The target is a PAS domain-containing protein from Loktanella, possibly just one domain of it: MFETTDPTRAPAMPGTASCLSPDEQAILHLLETDWRQMCSGQVVPDHAQLDPHALHDALPHAFLLHRTAPGAVRVRVAGQRLHDMLRMDPRGMSFGAFFAAGSRDAALRIVESAFDGPAVVNLPLTAARGLGRRALRAELLLLPMQDALGQVTRMMGALVAAGPPGQRGYRFDIANDGPLRHDTLGLPFPDRRTVRSQPVARARTPLRLVVNNG

The starting design is a 70-residue minibinder: SVIRRRVRLAGREYDAEVIEEDGEAYLYIPELDRKFDWWELIFSMPPDPENDSLVVELDDGEVLELPRRR

Structure prediction before any mutation:
Amino acid sequence: MFETTDPTRAPAMPGTASCLSPDEQAILHLLETDWRQMCSGQVVPDHAQLDPHALHDALPHAFLLHRTAPGAVRVRVAGQRLHDMLRMDPRGMSFGAFFAAGSRDAALRIVESAFDGPAVVNLPLTAARGLGRRALRAELLLLPMQDALGQVTRMMGALVAAGPPGQRGYRFDIANDGPLRHDTLGLPFPDRRTVRSQPVARARTPLRLVVNNG
Amino acid sequence: SVIRRRVRLAGREYDAEVIEEDGEAYLYIPELDRKFDWWELIFSMPPDPENDSLVVELDDGEVLELPRRR
Repeated sequence: MFETTDPTRAPAMPGTASCLSPDEQAILHLLETDWRQMCSGQVVPDHAQLDPHALHDALPHAFLLHRTAPGAVRVRVAGQRLHDMLRMDPRGMSFGAFFAAGSRDAALRIVESAFDGPAVVNLPLTAARGLGRRALRAELLLLPMQDALGQVTRMMGALVAAGPPGQRGYRFDIANDGPLRHDTLGLPFPDRRTVRSQPVARARTPLRLVVNNG
Repeated sequence: SVIRRRVRLAGREYDAEVIEEDGEAYLYIPELDRKFDWWELIFSMPPDPENDSLVVELDDGEVLELPRRR
């Protein structure tokens, strides 16, 4: 067994290496850059200010979460690539539906912390692909957003996988290696912000929209 | 907070606004008194790097276009 006693070697840490291709990493980087540009001096952007052209290349991988109450984080919308990776329509489901049973509680705690910070989170993921195959690698990015009343109740995210959809839907585990981020937002010296009590808006679903760009 | 946009619906141009009601975002066309869920609209638009307009077909077959903001 190889022993590592070199005092000059930095310890291995989560969040130091990505398994995504440069093109896949670029999807996440562009989404975060566009999100940051939309902040316009605020800590997080208002979810109504999102420009769909800014999401363009990321949109198939993207999703929106809505937290209606602590512990109630639901998928509001999701892009087509994410539908294909899960082999289900995740709309209306818990955020936990993306995960294998053993990782579900941890993932839900992480998304709650991303809302509460608020925080930008990058989470390395794996999914089993069957006998004799290496696990699929993926990364999940979470980008908090506020409503018009300043409440952080929306989360834009993306899940980018290092591989195509399979025949069966993937469910993800949180990887023990790869790029892990939890960047609490605000200032290096945090502002003391009072969370305002706001009535929870009841979700309304207007007419079903069908995308067809012939 | 109100964000103004020009949109095209069924070939005709309209002034539109992105508005919030009860925490939900909508694209609203005042001239037609029509309102569309903003996030469902966004996620219905396919990526098209050769087109400056994003396009969605509504449930009734009408085509809505959102030209790129400057």

The target's site has a hydrophobic patch formed by L59, A62, F63, L64, V77 and A78. Nearby are two positive residues, R76 and R154, and a stretch of helix and loop from D46 to H56. All structures here are predictions, and every effect on binding is judged from them rather than measured.

Every swap is in the binder. Each variant is built on and compared with the working design, the best one so far.

## Variant 1

What happens with R5Y, W39E and S53I?

Result: The trio is expected to enhance affinity and becomes the working design. In the binder's helix, W39 packs against target H47, L50, L64, V77 and M145. E39 gives up much of that packing but keeps a hydrogen bond to H47 and forms salt bridges with target R76 and R154. Binder Y5 loses the arginine's salt bridge to target D51, while I53 stays peripheral. Charge pairing at 39 is a plausible cause, though no swap is tested alone.

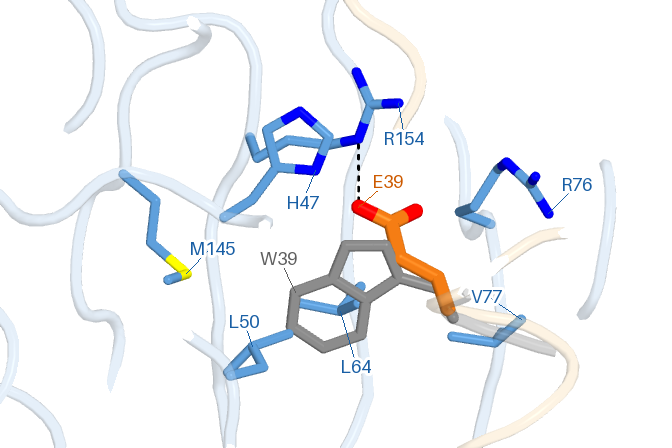
W39E near target H47, L64, R76 and R154, with the old side chain gray, the new one orange and target residues blue. Dashes in these pictures mark polar contacts in a single prediction; the description keeps to bonds found in a majority of the models.

## Variant 2

How do V18F, E20I and E40D fare?

Result: They bring a large predicted loss, with no reliable binding pose. In the working design, V18 rests on target A48, E20 hydrogen-bonds to target H47 and the A148 backbone, and E40 pairs with target R76. Phenylalanine may crowd A48, and isoleucine cannot make those side-chain hydrogen bonds.

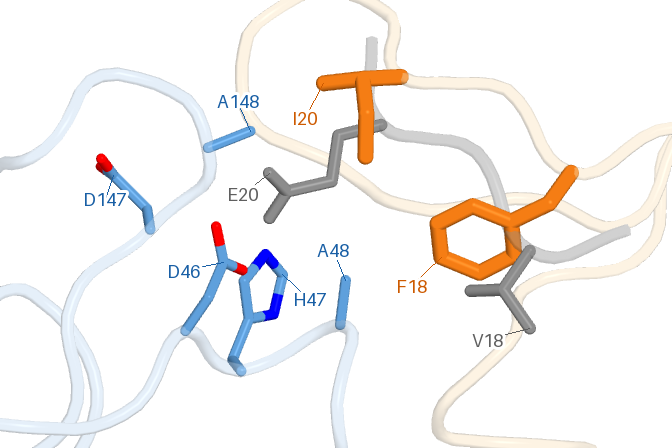
E20I and V18F near target D46, H47, A48 and A148.

## Variant 3

What follows from A25L, E39H and N51R?

Result: Affinity is expected to fall. Binder H39 packs against target H47, L64 and V77 but lacks the glutamate's two salt bridges, a likely cost. The bulkier binder L25 reaches target H47 as well as A48, and R51 only grazes target H53. The pose shifts, and binder V18 leaves target A48.

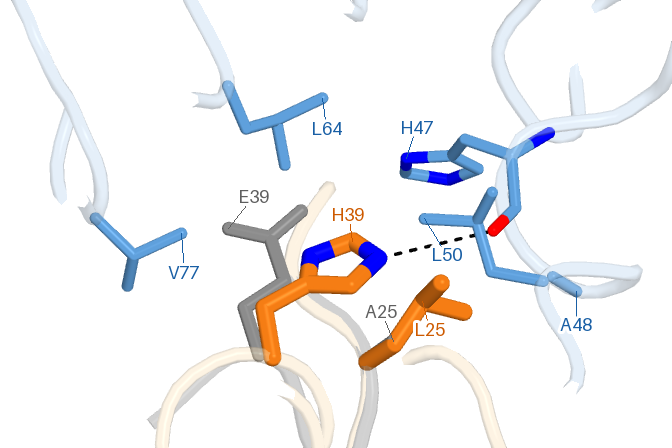
E39H and A25L near target H47, A48 and L64, with the old binder laid onto the new pose.

## Variant 4

What do E24D, F43H and R69K do?

Result: The predicted loss is large, and the binder has no dependable placement. Its F43 normally covers the target's hydrophobic patch, where a smaller, polar histidine seems ill suited. The other swaps keep their charges but shorten side chains that pair with the target: E24 with R76 and R154, and R69 with D51.

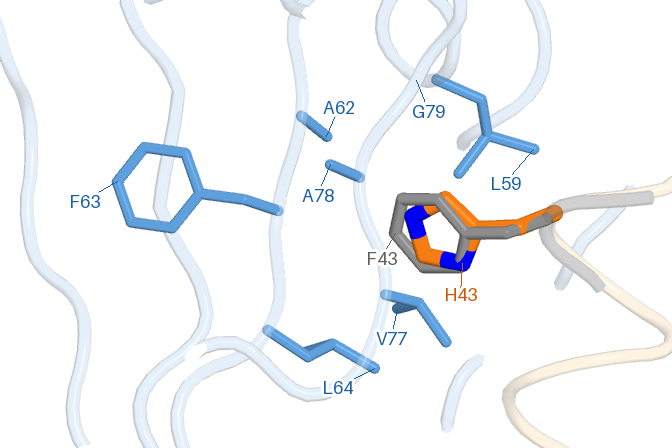
F43H near target L59, A62, F63, L64 and V77.

## Variant 5

How does the design respond to D37E, E39M and E40I?

Result: These swaps are expected to reduce affinity sharply. Binder E37 retains the salt bridge to target R76. M39 packs against target H47, L50 and L64, and I40 against target V77, but neither can pair with an arginine. Hydrophobic contact apparently does not make up for removing both acids.

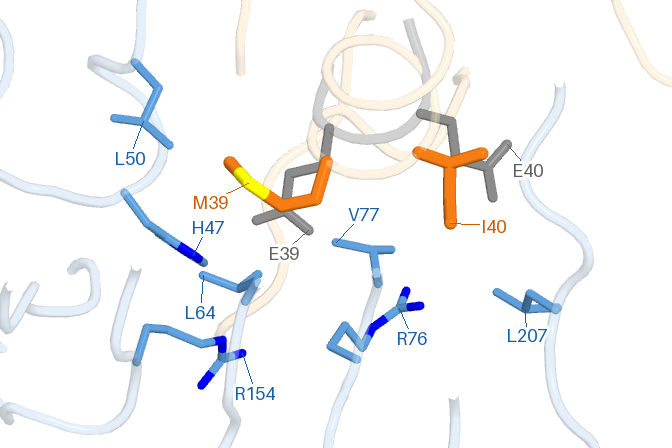
E39M and E40I near target H47, L64, R76, V77 and R154.

## Variant 6

What comes of I42M, F43W and D52Y?

Result: The outcome is a large predicted loss. Binder W43 still covers the hydrophobic patch and adds a hydrogen bond to the target's A62 backbone, while M42 extends to target D51. Binder Y52 trades a backbone hydrogen bond with target H53 for packing on H56. Elsewhere, binder E20, W38 and L54 lose contacts, so the bulkier residues may disturb the surrounding fit.

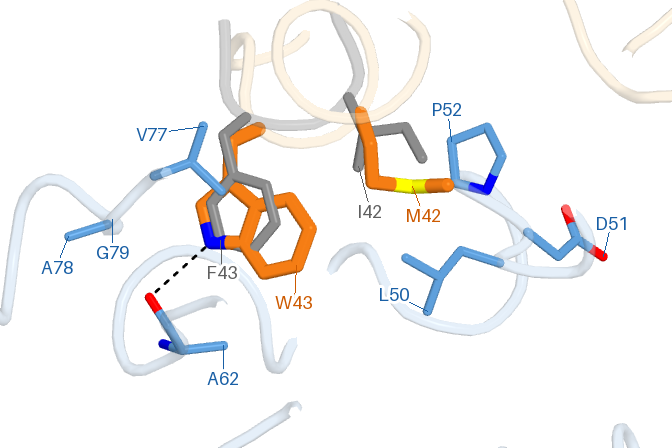
F43W and I42M near target L50, P52, A62 and V77.

## Variant 7

What about E21V, F36L and E62L?

Result: This variant is expected to enhance affinity and becomes the working design. All three positions lie in binder strands, and none steadily touches the target before or after. The pose shifts, but the contacts do not explain the gain.

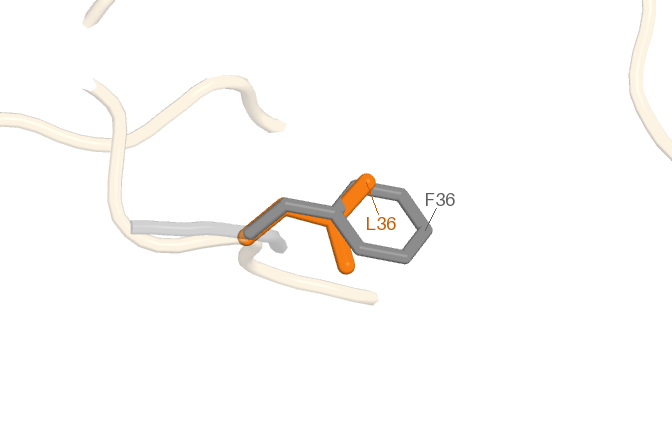
F36L, with no target residue close enough to be drawn.

## Variant 8

What is the effect of E20K, D37Q and F43L?

Result: A large loss is predicted, with no trustworthy pose. Lysine at 20 would remove a like-charge pairing with target D46, but may sacrifice the glutamate's hydrogen bonds. Glutamine at 37 cannot form a salt bridge with target R76, and leucine at 43 offers the patch no flat ring.

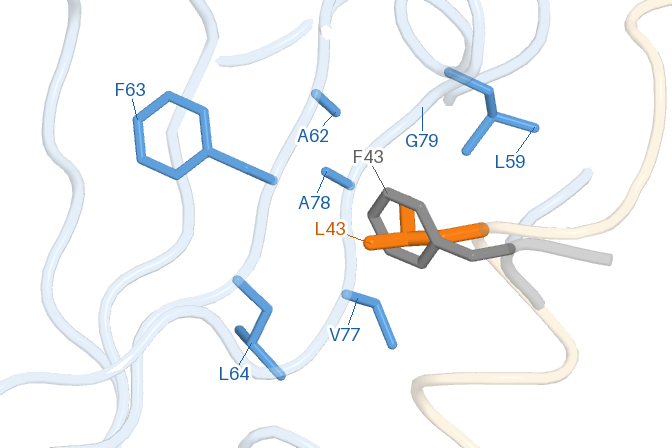
F43L near target L59, F63, L64 and V77.

## Variant 9

How do E24W, E40F and F43N turn out?

Result: Affinity is expected to drop steeply, and the pose is uncertain. Two acids that pair with the target's arginines become aromatic, while the ring on the hydrophobic patch becomes a small amide. Both regions probably lose the chemistry that suits them.

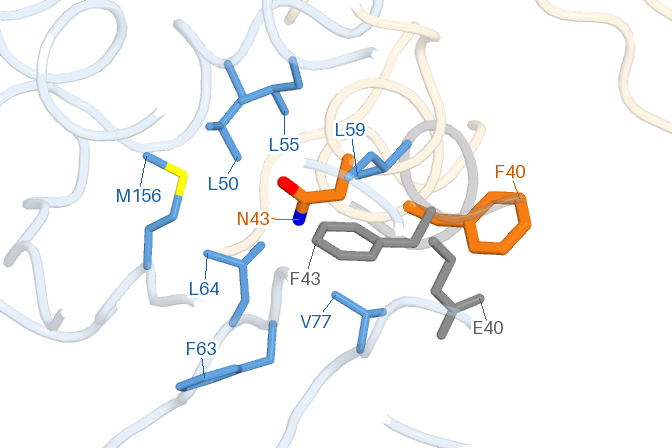
F43N and E40F near target L59, F63, L64 and V77, with the variant laid onto the earlier design's pose.

## Variant 10

Where do I42M, F43K and R69K lead?

Result: They lead to a large predicted loss and no credible pose. Lysine at 43 would bury a charge in the hydrophobic patch, which is usually costly. The swaps also alter binder I42, which packs on target L50 and P52, and binder R69, which bonds to target D51 and the Q49 and L50 backbone.

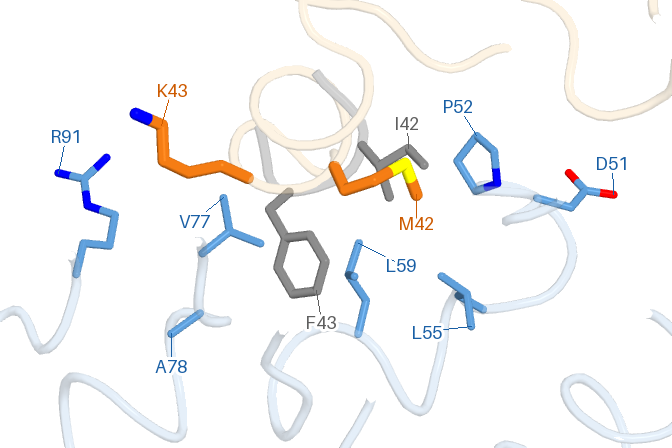
F43K and I42M near target P52, L59 and V77, with the variant laid onto the earlier design's pose.

## Variant 11

What happens with Y5I, D37N and P67R?

Result: The set is expected to reduce affinity greatly. Binder N37 only brushes target R76, while positions 5 and 67 have little contact either way. The pose shifts, binder E40 also loses its salt bridge to R76, and binder L66 leaves target H53. Weaker charge pairing may contribute.

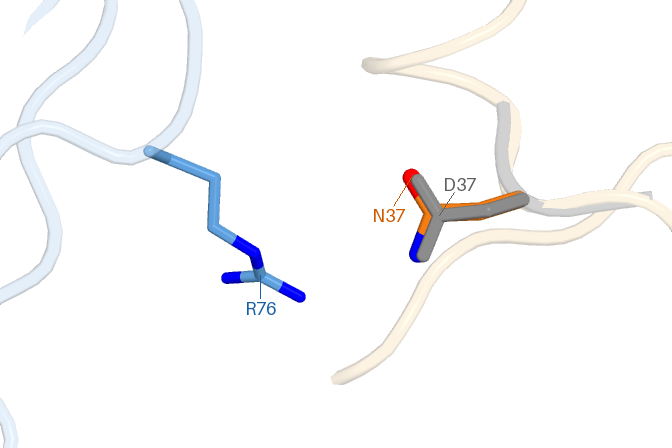
D37N near target R76, with the old binder laid onto the new pose.

## Variant 12

How do I3A, E20K and F43Y perform?

Result: The predicted loss is large, with no convincing pose. Alanine shortens the side chain that rests on target Q49, and lysine again replaces the hydrogen-bonding binder E20. Tyrosine keeps the ring at 43, but its hydroxyl may fit the patch poorly.

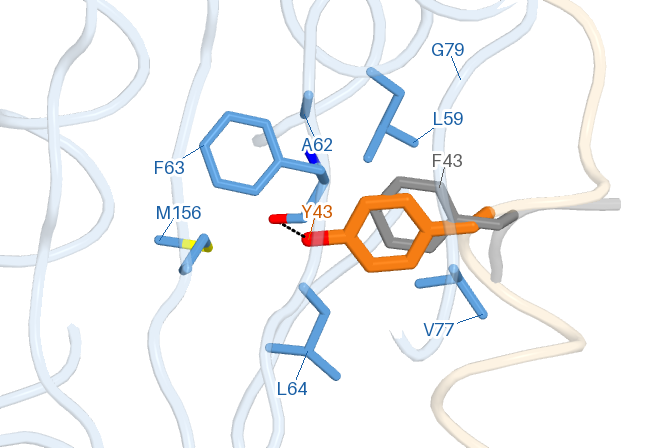
F43Y near target L59, F63, L64 and V77.

## Variant 13

What do E40A, P46K and R70Q bring?

Result: They bring a predicted gain, making this the working design. Binder A40 gives up the salt bridge to target R76 and just grazes V77, while K46 and Q70 make no steady contact. Binder P47 regains packing on target H56, but hydrogen bonds from binder E20 to target H47 and binder W38 to target L50 disappear. The contacts leave the gain unexplained, though the acid at 40 appears dispensable while binder E24, D37 and E39 remain.

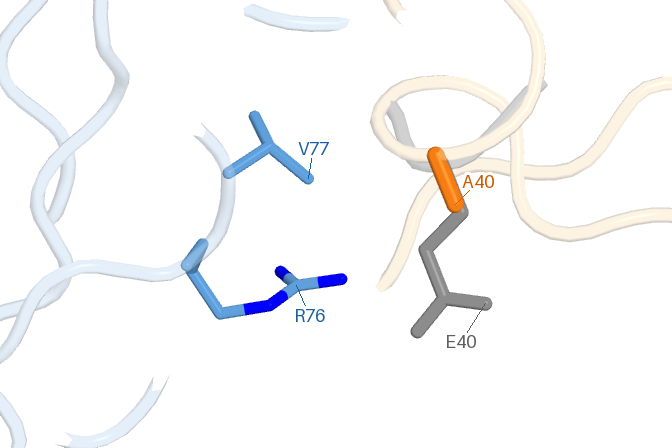
E40A near target R76 and V77.

## Variant 14

What follows from F43K, R68K and R69L?

Result: A steep fall in affinity is expected, and no pose is reliable. Lysine at 43 again offers a charge to a hydrophobic surface. In the binder's tail, the swap at 68 alters a residue resting on target H53, and leucine at 69 cannot pair with target D51.

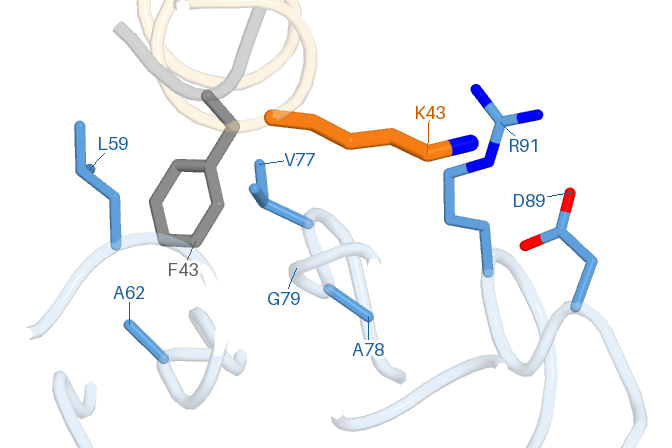
F43K near target L59, A62, V77 and A78.

## Variant 15

How do D37N, F43Y and L54I fare?

Result: This is a large predicted loss. Binder N37 loses touch with target R76. Binder Y43 hydrogen-bonds to the target's F63 backbone but no longer packs on L64 or G79, while I54 keeps the leucine's contacts with target P52 and H53. Either the missing salt bridge or the altered ring could be responsible.

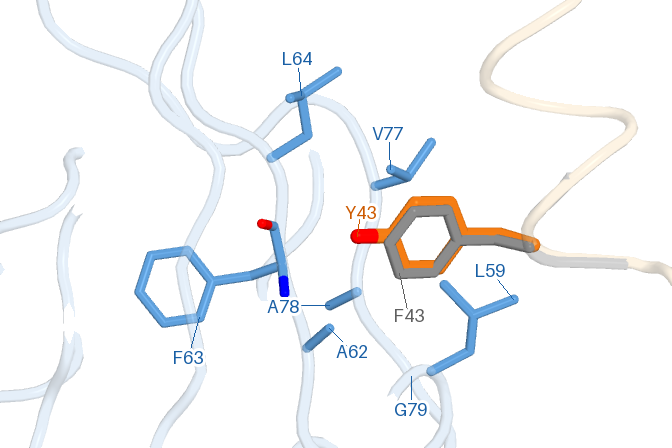
F43Y near target F63, L64, V77 and G79.

## Variant 16

What comes of E20P, F43A and D52E?

Result: The swaps are expected to reduce affinity markedly. Of the whole hydrophobic patch, binder A43 reaches only target V77. Binder P20 loses the hydrogen bond to the target's A148 backbone, and position 52 stays marginal. The uncovered patch is a likely contributor.

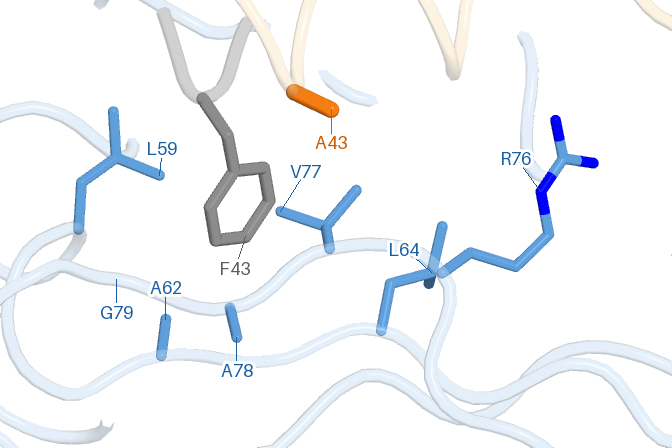
F43A near target L59, A62, L64 and V77.

## Variant 17

What is the effect of E20T, F43M and R69N?

Result: The variant carries a large predicted loss. Binder M43 touches target A62, V77 and A78 but misses L59, F63, L64 and G79. Binder T20 packs on target A148 without the hydrogen bond, and N69 loses all the arginine's steady contacts. Three parts of the interface thin out together, so the cost may be shared.

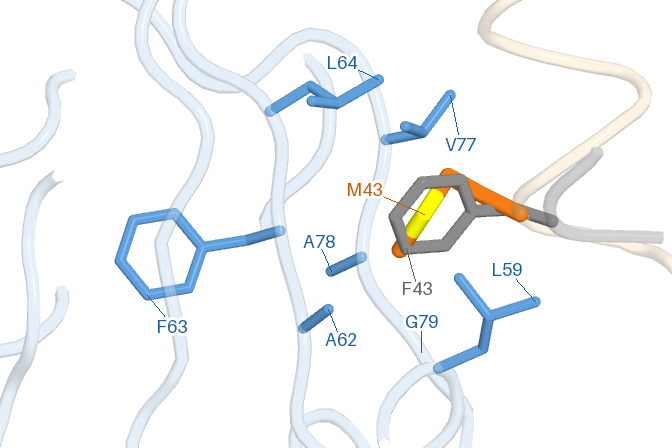
F43M near target L59, A62, V77 and A78.

## The final design

Variant 13 is the best overall, with a confidently modelled interface and a large predicted gain over the start. It carries R5Y, E21V, F36L, W39E, E40A, P46K, S53I, E62L and R70Q.

Its sequence is: SVIRYRVRLAGREYDAEVIEVDGEAYLYIPELDRKLDWEALIFSMKPDPENDILVVELDDGLVLELPRRQ

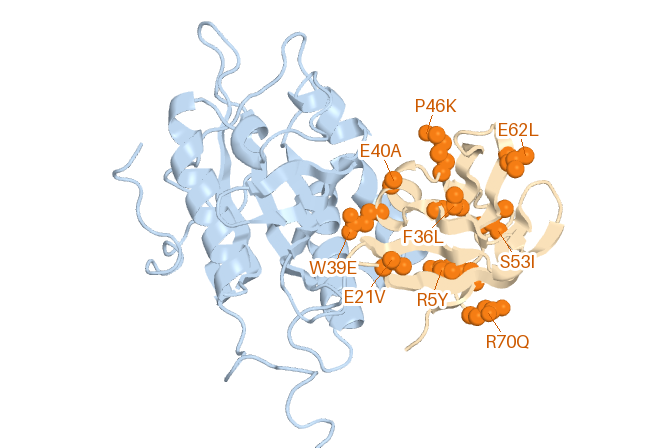
The whole final complex, with the target pale blue, the binder pale orange and side chains that differ from the start as orange spheres.

## What this target wants

The predictions favor phenylalanine at binder position 43, covering the target's hydrophobic patch, with binder I42 and W38 packing around target P52. Every variant replacing F43 shows a large predicted loss, although each contains other swaps too.

They also favor acids at binder positions 24, 37 and 39, facing target R76 and R154, while alanine suffices at 40. At the edges, the favored designs keep binder E20 hydrogen-bonded to the target's A148 backbone and binder R69 paired with target D51.

The changes to avoid, by these predictions, are neutralizing those three acids, replacing E20 or R69, and making position 43 smaller, larger, polar or charged.